Interviewer: The target is the anti-adapter protein IraP from Yersiniaceae, and its sequence is MKNLVADVLIKMSKIEVETKDLTAQVEAQSLVLAALILTVDRALAENVSQTINQAIVSAETDFEGIVSSDVVLLRSHLNRLLTLPKLVKAKSE
The binder under discussion is a minibinder of 65 residues, and its starting sequence is SKQKKILFDVFIVLLSDAENAEKKYKEQIKDFEGIDKSEVSFLKSLVRRTKLVIYILKYLIKKFS

Co-folded model of the target and the binder:
């Protein structure tokens, strides 16, 4: 009996469901982030930004199993988001 | 302040989401173990990255508690 085709179709269905779920999560987080950026006090936003950087430095020292490519990827996305208030200000020229 | 409390609550929700994602990925590893090594390897990388995010969220929660 040939089960390989059924196994592939099940796996593809699971990947599709997972992708849709992750996409929805990212979309929801982006909406909440936009609302928070527009309403948060600038001093508090800077404190959060500094704390995230401190957490990453702490993880590079203390988190067992840390992989540098994971940190690089995370920092890339964080840098874009944490400079967002500066980008909005620069574009309003 | 009210904004600090809101951020703390957001970090709590995000931590719950990350922990649920880790659990889901670990269950999916079991589904593909012995079937597709490439998928298992990919899912393990997702668990690894999720654990890093959990670490950061716990750090934030501690600092903003």
């Amino acid at each position: 009996m040939k089960n390989l085709v059924a196994d592939v179709l099940i796996k593809m269905s699971k990947i599709e469901v997972e992708t849709k779920d992750l996409t929805a999560q990212v979309e929801a987080q982006s909406l909440v982030l936009a609302a928070l950026i527009l309403t948060v006090d600038r001093a508090l936003a800077e404190n959060v930004s500094q704390t995230i950087n401190q957490a990453i430095v702490s993880a590079e020292t203390d988190f067992e199993g840390i992989v540098s490519s994971d940190v690089v990827l995370l920092r890339s996305h964080l840098n874009r988001l944490l400079t967002l208030p500066k980008l909005v200000k620069a574009k309003s020229e | 302040s009210k904004q600090k409390k809101i951020l703390f609550d957001v970090f709590i929700v995000l931590l719950s989401d990350a922990e649920n994602a880790e659990k889901k990925y670990k269950e999916q590893i079991k589904d593909f173990e012995g079937i597709d090594k490439s998928e298992v390897s990919f899912l393990k990388s997702l668990v690894r990255r999720t654990k890093l995010v959990i670490y950061i969220l716990k750090y934030l929660i501690k600092k903003f508690s």

Designer: The structures and the binding outcomes are both computed, read from modelled interfaces rather than measured in a laboratory.

Interviewer: Take three substitutions on the binder's second helix: lysine in place of Arg49, isoleucine in place of Leu52 and phenylalanine in place of Tyr59. How does that variant fare?

Designer: It comes out behind in the prediction, so the starting design remains the running best. Lys49 still rests against the target's Asp70. Leu52 touches the target's Phe63, Asp70 and Leu74, whereas Ile52 reaches Phe63 and Ile66. Tyr59 sits over the target's Thr51, Gln54, Ala55 and Ser58, and Phe59 keeps all but Ser58. Phenylalanine lacks tyrosine's polar hydroxyl, which may matter beside a serine, but the three changes can't be separated here.

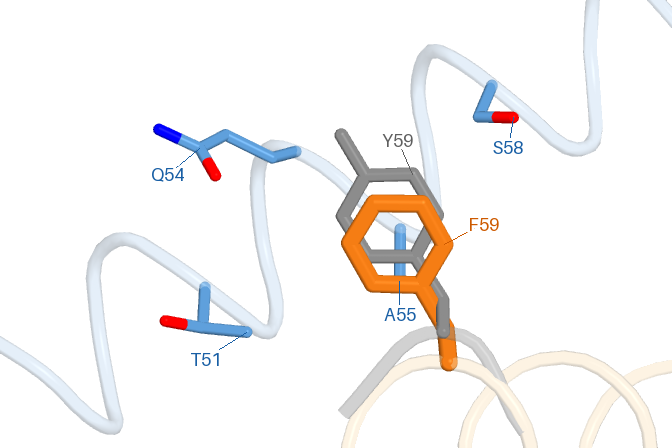
Phenylalanine in place of Tyr59, with the old side chain in gray, the new one in orange and the target's Thr51, Gln54, Ala55 and Ser58 in blue. Here and below, any dashes link polar atoms that lie close in one sampled model; a bond that most other predictions lack is treated as absent in the text.

Interviewer: Next, asparagine in place of both Gln3 and Lys24 on the first helix, together with tryptophan in place of Ile56 on the second. What happens?

Designer: This variant comes out far behind in the prediction, and nothing is carried forward. In the running best, Gln3 hydrogen-bonds to the backbone of the target's Thr39 and Asp41 and lies against Val40. Lys24 only grazes the target's Asp21, and Ile56 packs against its Ala55. The model no longer places the binder with confidence, so the new contacts can't be read. Tryptophan is much larger than isoleucine, and its bulk may be hard to fit beside Ala55.

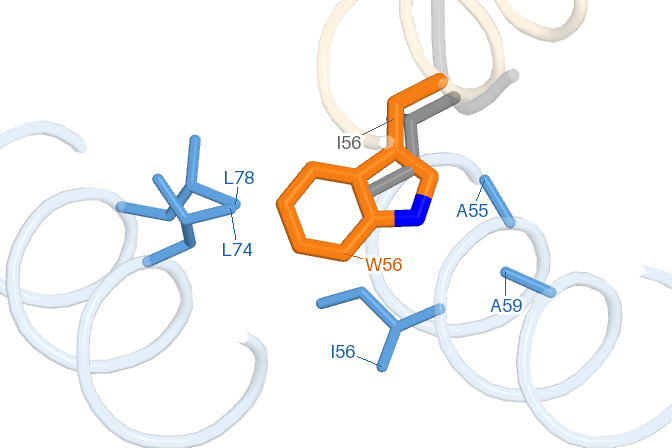
Tryptophan in place of the binder's Ile56, shown with the target's Ala55, Ile56, Ala59, Leu74 and Leu78.

Interviewer: What about alanine in place of Leu7 and serine in place of Asp17 on the first helix, plus isoleucine in place of Leu60 on the second?

Designer: It comes out level with the running best, which stays as it is. Leu7 packs on the target's Leu44, and Ala7 loses that contact. Asp17 hardly meets the target's Gln25, while Ser17 hydrogen-bonds to Gln25 and Gln29. Ile60 keeps the same neighbors as Leu60, the target's Thr51 and Ile52, plausibly because the two side chains are equally oily and alike in size. Elsewhere, Phe11 gains the target's Val48, while Leu52 loses Leu74 and Tyr59 loses Thr51.

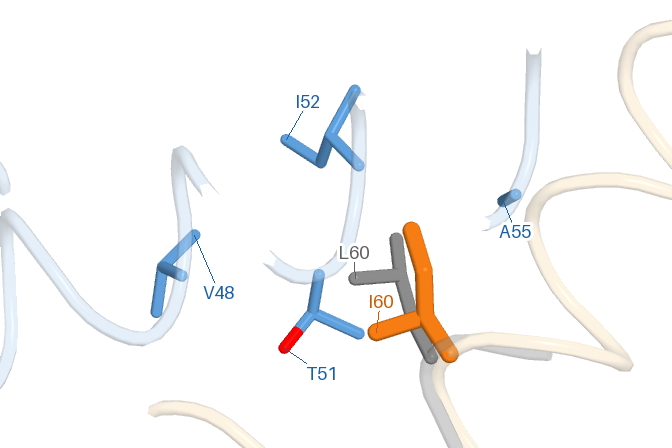
Isoleucine in place of Leu60, shown with the target's Val48, Thr51, Ile52 and Ala55.

Interviewer: Now three on the second helix: asparagine in place of Arg48, leucine in place of Arg49 and methionine in place of Tyr59. What does the prediction say?

Designer: That one comes out behind, and the running best is unchanged. Arg48 packs on the target's Val67 and forms a salt bridge with its Asp70; Asn48 merely skims Gly65. Leu49 has only slight contact with Asp70, and Met59 holds on to Ala55 alone. A few contacts appear elsewhere, such as Tyr55 on the target's Ala55, but others vanish, including Leu7 on Leu44. A likely factor is charge, since neither asparagine nor leucine can pair with Asp70 as arginine can.

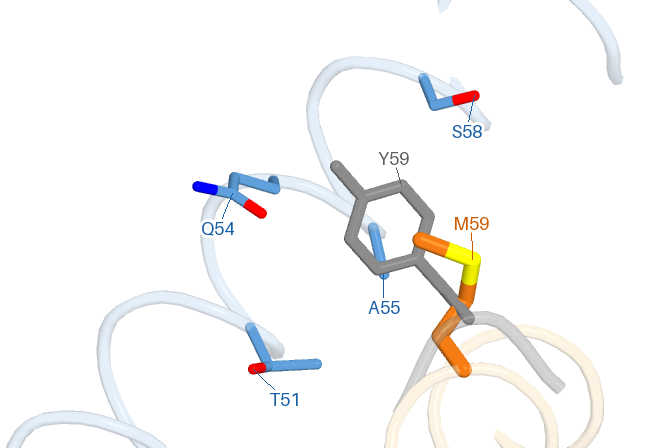
Methionine in place of Tyr59, shown with the target's Thr51, Gln54, Ala55 and Ser58.

Interviewer: Consider valine in place of Lys4 on the first helix, with histidine in place of Arg49 and phenylalanine in place of Leu60 on the second.

Designer: Behind again in the prediction, so none of the three is kept. Val4 packs on the target's Leu44, which Lys4 scarcely meets. His49 has little left of the contact with Asp70. Phe60 keeps Thr51 and Ile52 and adds the target's Val48, but the binder's own Phe64 loses Val48. Perhaps the larger ring at position 60 simply takes over space that Phe64 was using.

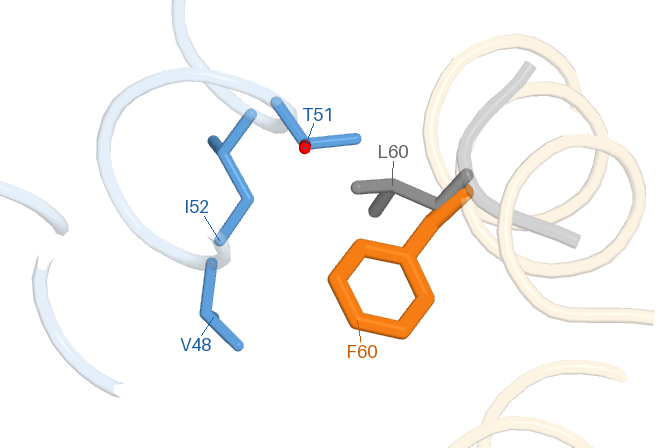
Phenylalanine in place of Leu60, shown with the target's Val48, Thr51 and Ile52.

Interviewer: And methionine in place of Leu7 on the first helix, combined with glutamate in place of Arg48 and histidine in place of Arg49 on the second?

Designer: The variant comes out far behind in the prediction, leaving the running best where it was. The contacts at stake are Leu7 on the target's Leu44 and the two arginines at Asp70. With these substitutions the modelled placement is too uncertain to say what replaces them. Glu48 would bring a negative charge toward the negative Asp70, which probably counts against it, though its share of the drop isn't isolated.

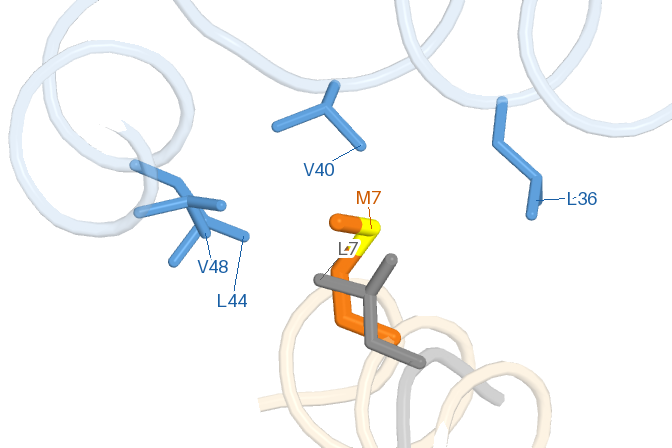
Methionine in place of Leu7, shown with the target's Leu36, Val40, Leu44 and Val48.

Interviewer: Suppose asparagine replaces Asp31 on the first helix, while serine replaces Arg48 and aspartate replaces Arg49 on the second.

Designer: This comes out behind in the prediction, and the running best holds. Asp31 has only a light touch on the target's Lys14, while Arg48 and Arg49 both engage Asp70. The model gives no trustworthy placement for the new side chains. As an inference, Asp49 would set like charge against Asp70, and Ser48 offers no positive charge to compensate.

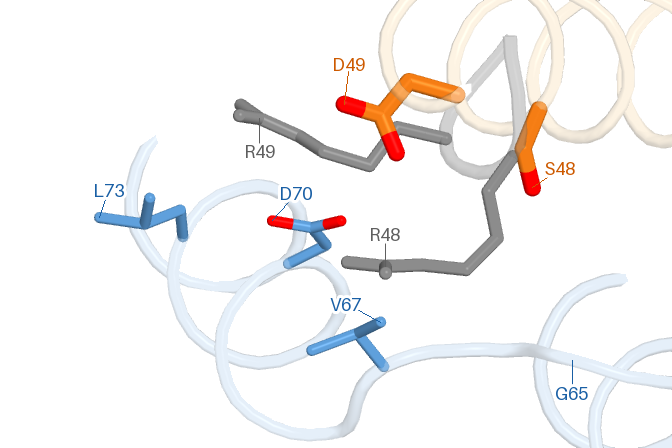
Serine in place of Arg48 and aspartate in place of Arg49, shown with the target's Gly65, Val67, Asp70 and Leu73.

Interviewer: Try arginine in place of Asp17 on the first helix, lysine in place of Arg48 and serine in place of Tyr59 on the second.

Designer: Far behind in the prediction, so all three are dropped. Lys48 keeps a positive charge, yet that doesn't rescue the combination. Tyr59 covers the target's Thr51, Gln54, Ala55 and Ser58, and serine is probably too small to cover the same patch. The binder's position is again modelled without confidence, so which contacts survive is unknown.

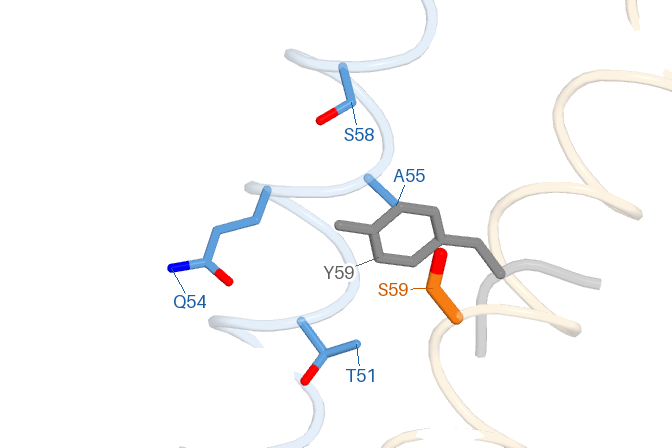
Serine in place of Tyr59, shown with the target's Thr51, Gln54, Ala55 and Ser58.

Interviewer: How about leucine in place of Tyr25 on the first helix, tryptophan in place of Tyr55 and isoleucine in place of Leu60 on the second?

Designer: No real change: the variant draws even with the running best in the prediction and isn't adopted. Tyr25 just brushes the target's Leu22, and Leu25 has no lasting contact. Trp55 gives up Tyr55's hydrogen bond to the target's Ser58 but still packs on Ser58, Ala59 and Phe63, presumably because it too is a large aromatic. Ile60 again matches Leu60's contacts. Some neighbors loosen, with Leu52 leaving Leu74, Tyr59 leaving Thr51 and Phe64 leaving Asn47.

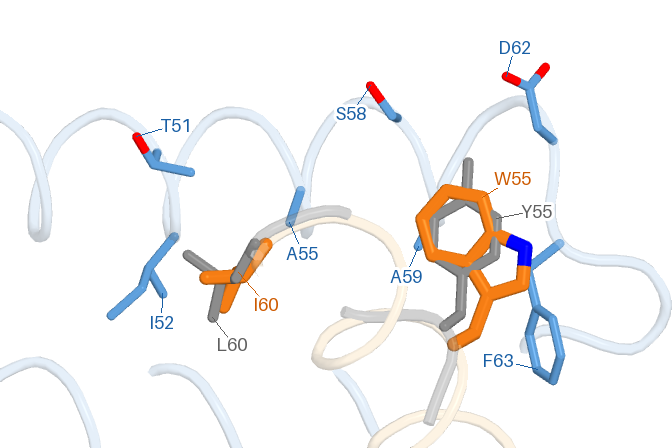
Tryptophan in place of Tyr55 and isoleucine in place of Leu60, shown with the target's Thr51, Ile52, Ala55, Ser58, Ala59, Asp62 and Phe63.

Interviewer: Staying on the first helix, put isoleucine in place of Lys24, glutamate in place of Lys26 and methionine in place of Phe32. What then?

Designer: This variant comes out ahead in the prediction and becomes the running best, with all three substitutions carried forward. Lys24 barely meets the target's Asp21, whereas Ile24 packs on Glu18 and Leu22, perhaps helped by an oily side chain facing Leu22. Position 26 has no steady contact before or after. Phe32 lies on the target's Lys11, and Met32 moves to Ile15. Phe11 also gains Val48, while Leu52 loses Asp70. The gain belongs to the set, not to any one member.

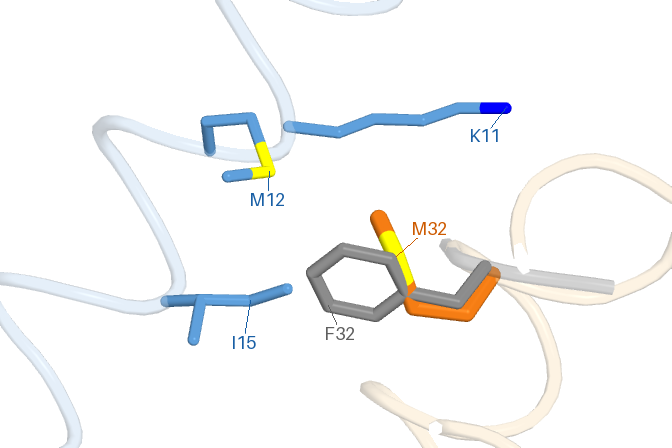
Methionine in place of Phe32, with the old binder laid onto the new pose and the target's Lys11, Met12 and Ile15 drawn.

Interviewer: On that design, arginine replaces Lys4 and histidine replaces Phe8 on the first helix, and glutamate replaces Lys63 on the second.

Designer: It comes out on a par with the running best in the prediction, so these aren't kept. Arg4 lightly touches the target's Leu44 and Asn47, where Lys4 touches only Leu44. Position 8 makes no steady contact either way. Glu63 packs on Thr51 just as Lys63 does, and Phe64 loses Asn47. With so little shifting at the interface, a level result is unsurprising.

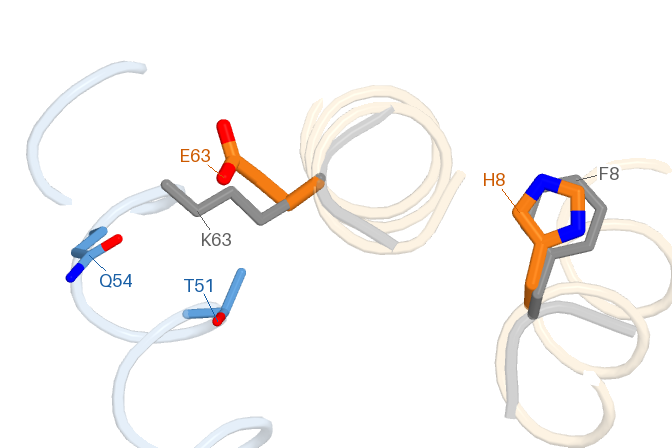
Glutamate in place of Lys63 and histidine in place of Phe8, shown with the target's Thr51 and Gln54.

Interviewer: Glutamate in place of Lys63 again, this time with valine in place of Ile12 and arginine in place of Asn20 on the first helix?

Designer: The variant comes out ahead in the prediction, and it's now the running best with all three substitutions in place. Asn20 has no steady contact, while Arg20 forms a salt bridge with the target's Asp21 and a hydrogen bond to Gln25. Opposite charges make that a sensible pairing, and it is the clearest new contact. Position 12 stays clear of the target, and Glu63 still packs on Thr51. The pairing may contribute to the gain, but no variant tests Arg20 alone.

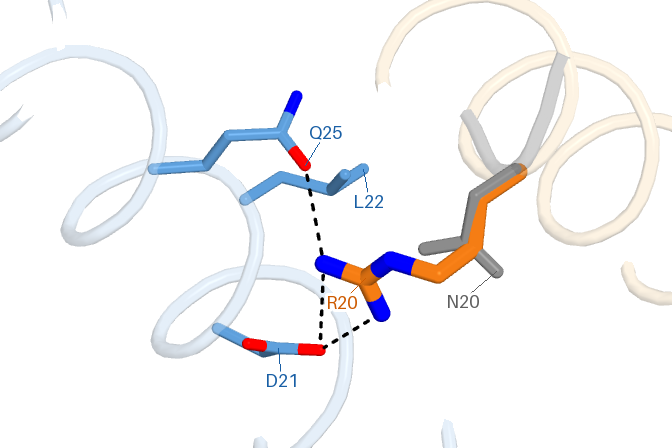
Arginine in place of Asn20, shown with the target's Asp21, Leu22 and Gln25.

Interviewer: What do three small trims do: alanine in place of Ser16 on the first helix, and valine in place of both Ile56 and Ile61 on the second?

Designer: They come out about equal to the running best in the prediction, which therefore stays. The binder's Ile56 packs on the target's Ala55 and Ile56; Val56 keeps Ala55 only. Valine is smaller but still oily, which may be why little is lost. Positions 16 and 61 have no steady contact in either version. Leu52 picks up the target's Asp70 and Val71.

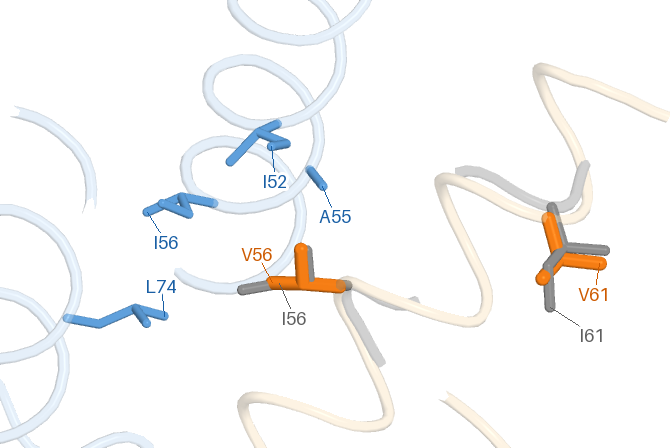
Valine in place of the binder's Ile56 and Ile61, shown with the target's Ile52, Ala55, Ile56 and Leu74.

Interviewer: Now proline in place of Val10 and leucine in place of Phe11 on the first helix, with asparagine in place of Leu52 on the second.

Designer: The result is far behind in the prediction, and the running best is untouched. Val10 makes slight contact with the target's Leu36, Phe11 packs on Val48, and Leu52 packs on Phe63 and Leu74. No reliable arrangement emerges for the variant. Asparagine is polar, so it's probably a poor stand-in for leucine against those oily residues, though the other two changes may matter as much.

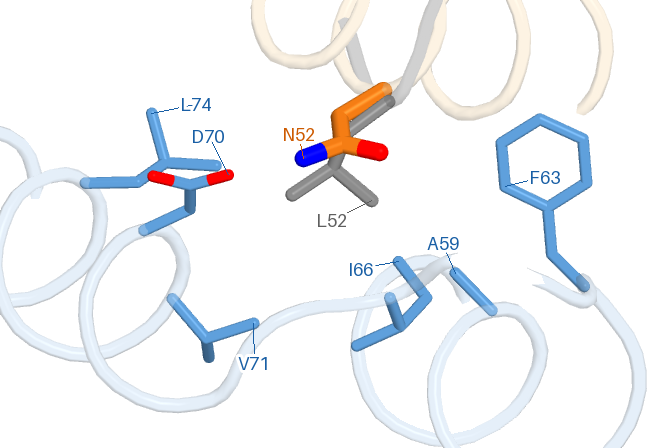
Asparagine in place of Leu52, shown with the target's Ala59, Phe63, Ile66, Asp70, Val71 and Leu74.

Interviewer: Then proline in place of Asp17 on the first helix, and lysine in place of Leu60 and arginine in place of Glu63 on the second?

Designer: That comes out far behind in the prediction too, and nothing carries over. In the running best, Asp17 packs on the target's Gln25 and hydrogen-bonds to Gln29, Leu60 packs on Thr51 and Ile52, and Glu63 packs on Thr51. The modelled pose is too unsure to show what follows. Proline generally disrupts a helix, so Pro17 may disturb more than its own contacts.

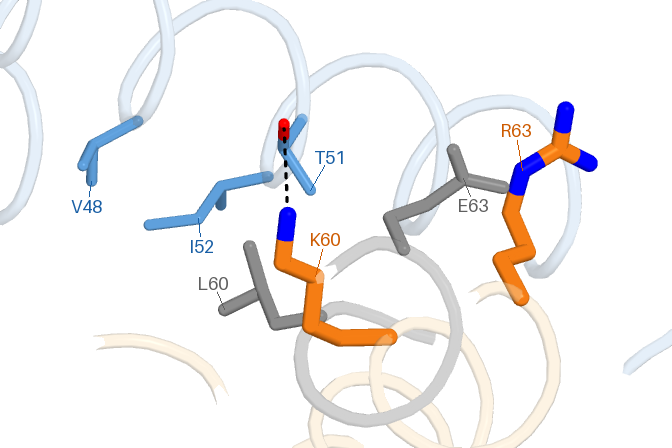
Lysine in place of Leu60 and arginine in place of Glu63, shown with the target's Val48, Thr51 and Ile52.

Interviewer: Consider three aromatics: tyrosine in place of Ile24 on the first helix, tyrosine in place of Arg48 and tryptophan in place of Tyr59 on the second.

Designer: The variant comes out far behind in the prediction, despite several new contacts. Tyr24 keeps Glu18 and Leu22 and adds a hydrogen bond to Glu18. Tyr48 packs on the target's Phe63, Ile66 and Asp70, but being uncharged it can't keep Arg48's salt bridge, a plausible cost. Trp59 loses Thr51. Arg20's salt bridge with Asp21 also disappears, as does the hydrogen bond from Asp31's backbone to Lys11. The running best stands.

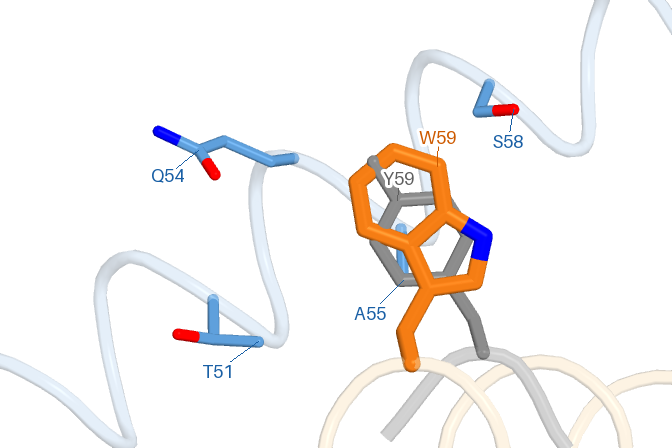
Tryptophan in place of Tyr59, shown with the target's Thr51, Gln54, Ala55 and Ser58.

Interviewer: Next, isoleucine in place of Tyr25 and arginine in place of Gln28 on the first helix, with valine in place of Leu52 on the second.

Designer: It comes out far behind in the prediction, so the running best is kept. Ile25 loses the target's Leu22. Gln28 packs on Ile15 and hydrogen-bonds to Glu18, whereas Arg28 sits near the target's Lys14, and that like charge is a probable penalty. Asp31 loses its salt bridge with the same lysine. Val52 trades Phe63 and Leu74 for Ile66 and Val71. Tyr55 and Ser45 gain hydrogen bonds to Asp62 and Asp70, but these don't offset the rest.

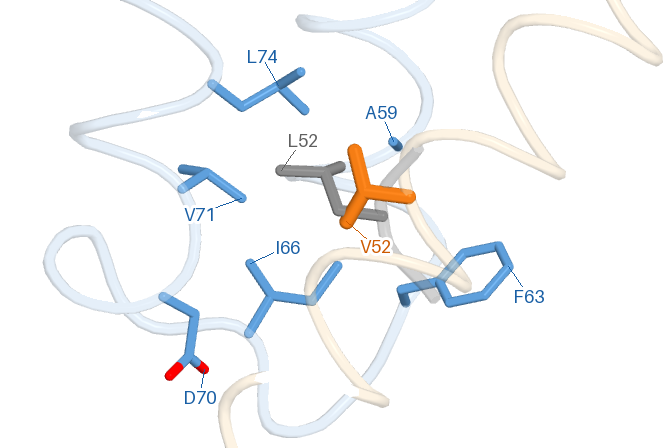
Valine in place of Leu52, shown with the target's Ala59, Phe63, Ile66, Asp70, Val71 and Leu74.

Interviewer: And arginine in place of Lys4 on the first helix, with aspartate in place of Leu46 and glycine in place of Val53 on the second?

Designer: This variant comes out ahead in the prediction and takes over as the running best, carrying all three substitutions. Arg4 has light contact with the target's Leu44 and Asn47. Positions 46 and 53 make no steady contact before or after. The visible gain is at unchanged Arg49, which now forms a salt bridge with Asp70. The contacts don't show how the substitutions bring that about, or which of them matters.

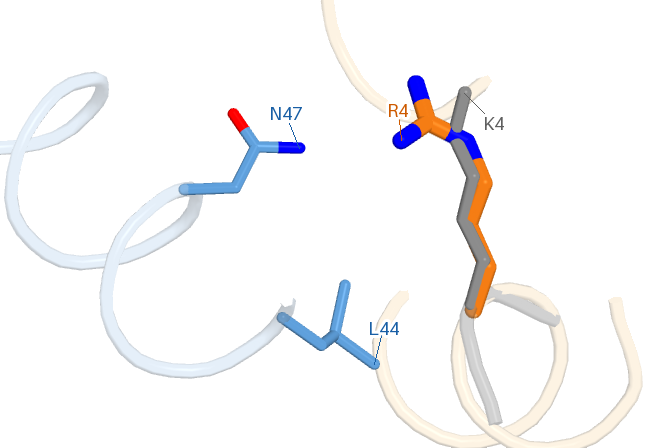
Arginine in place of Lys4, shown with the target's Leu44 and Asn47.

Interviewer: Which design is the overall best, and how does it compare with the start?

Designer: It's this latest running best, which comes out far ahead of the starting design in the prediction. It carries arginine at 4, valine at 12, arginine at 20, isoleucine at 24, glutamate at 26, methionine at 32, aspartate at 46, glycine at 53 and glutamate at 63. Its sequence is SKQRKILFDVFVVLLSDAERAEKIYEEQIKDMEGIDKSEVSFLKSDVRRTKLGIYILKYLIKEFS

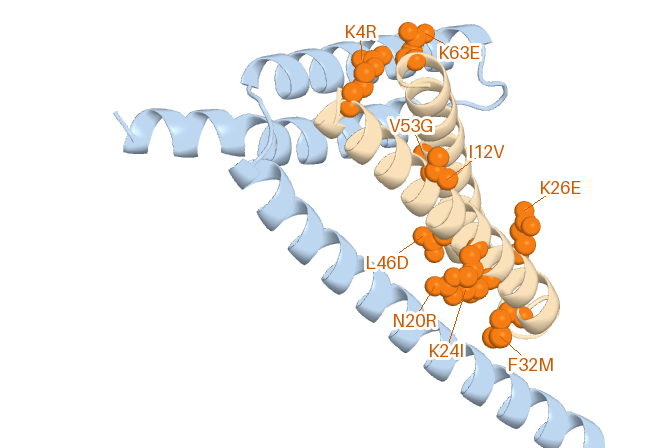
The whole final complex, with the target in pale blue, the binder in pale orange and the side chains that differ from the start as orange spheres.

Interviewer: So what does this target want from a binder?

Designer: On the second helix, the predictions favor arginine at 48 and 49, facing the target's Asp70. Every replacement tried at either position falls behind, even lysine, though always in company with other changes. Tyrosine is favored at 59, where phenylalanine, methionine, serine and tryptophan all appear in variants that fall behind; a ring with a hydroxyl seems to suit that patch. Leucine is favored at 52, since isoleucine, valine and asparagine fare no better there.

Some positions are more forgiving. Leucine or isoleucine serves at 60, isoleucine or valine at 56, and tyrosine or tryptophan at 55. Position 63 accepts lysine or glutamate.

On the first helix, the predictions favor polar Gln3 near Thr39 and Asp41, Gln28 beside Glu18, and acidic Asp31 by Lys11 and Lys14. Arginine at 20 suits Asp21, isoleucine at 24 suits Leu22, and methionine at 32 rests on Ile15, though each of these arrives in a winning group rather than alone.

What to avoid, with the same caution about grouped changes, is negative charge facing Asp70, positive charge at 28 near Lys14, tryptophan at 56, and proline within the first helix. New contacts alone aren't enough: a variant can gain several and still come out far behind if it gives up the charge pairs.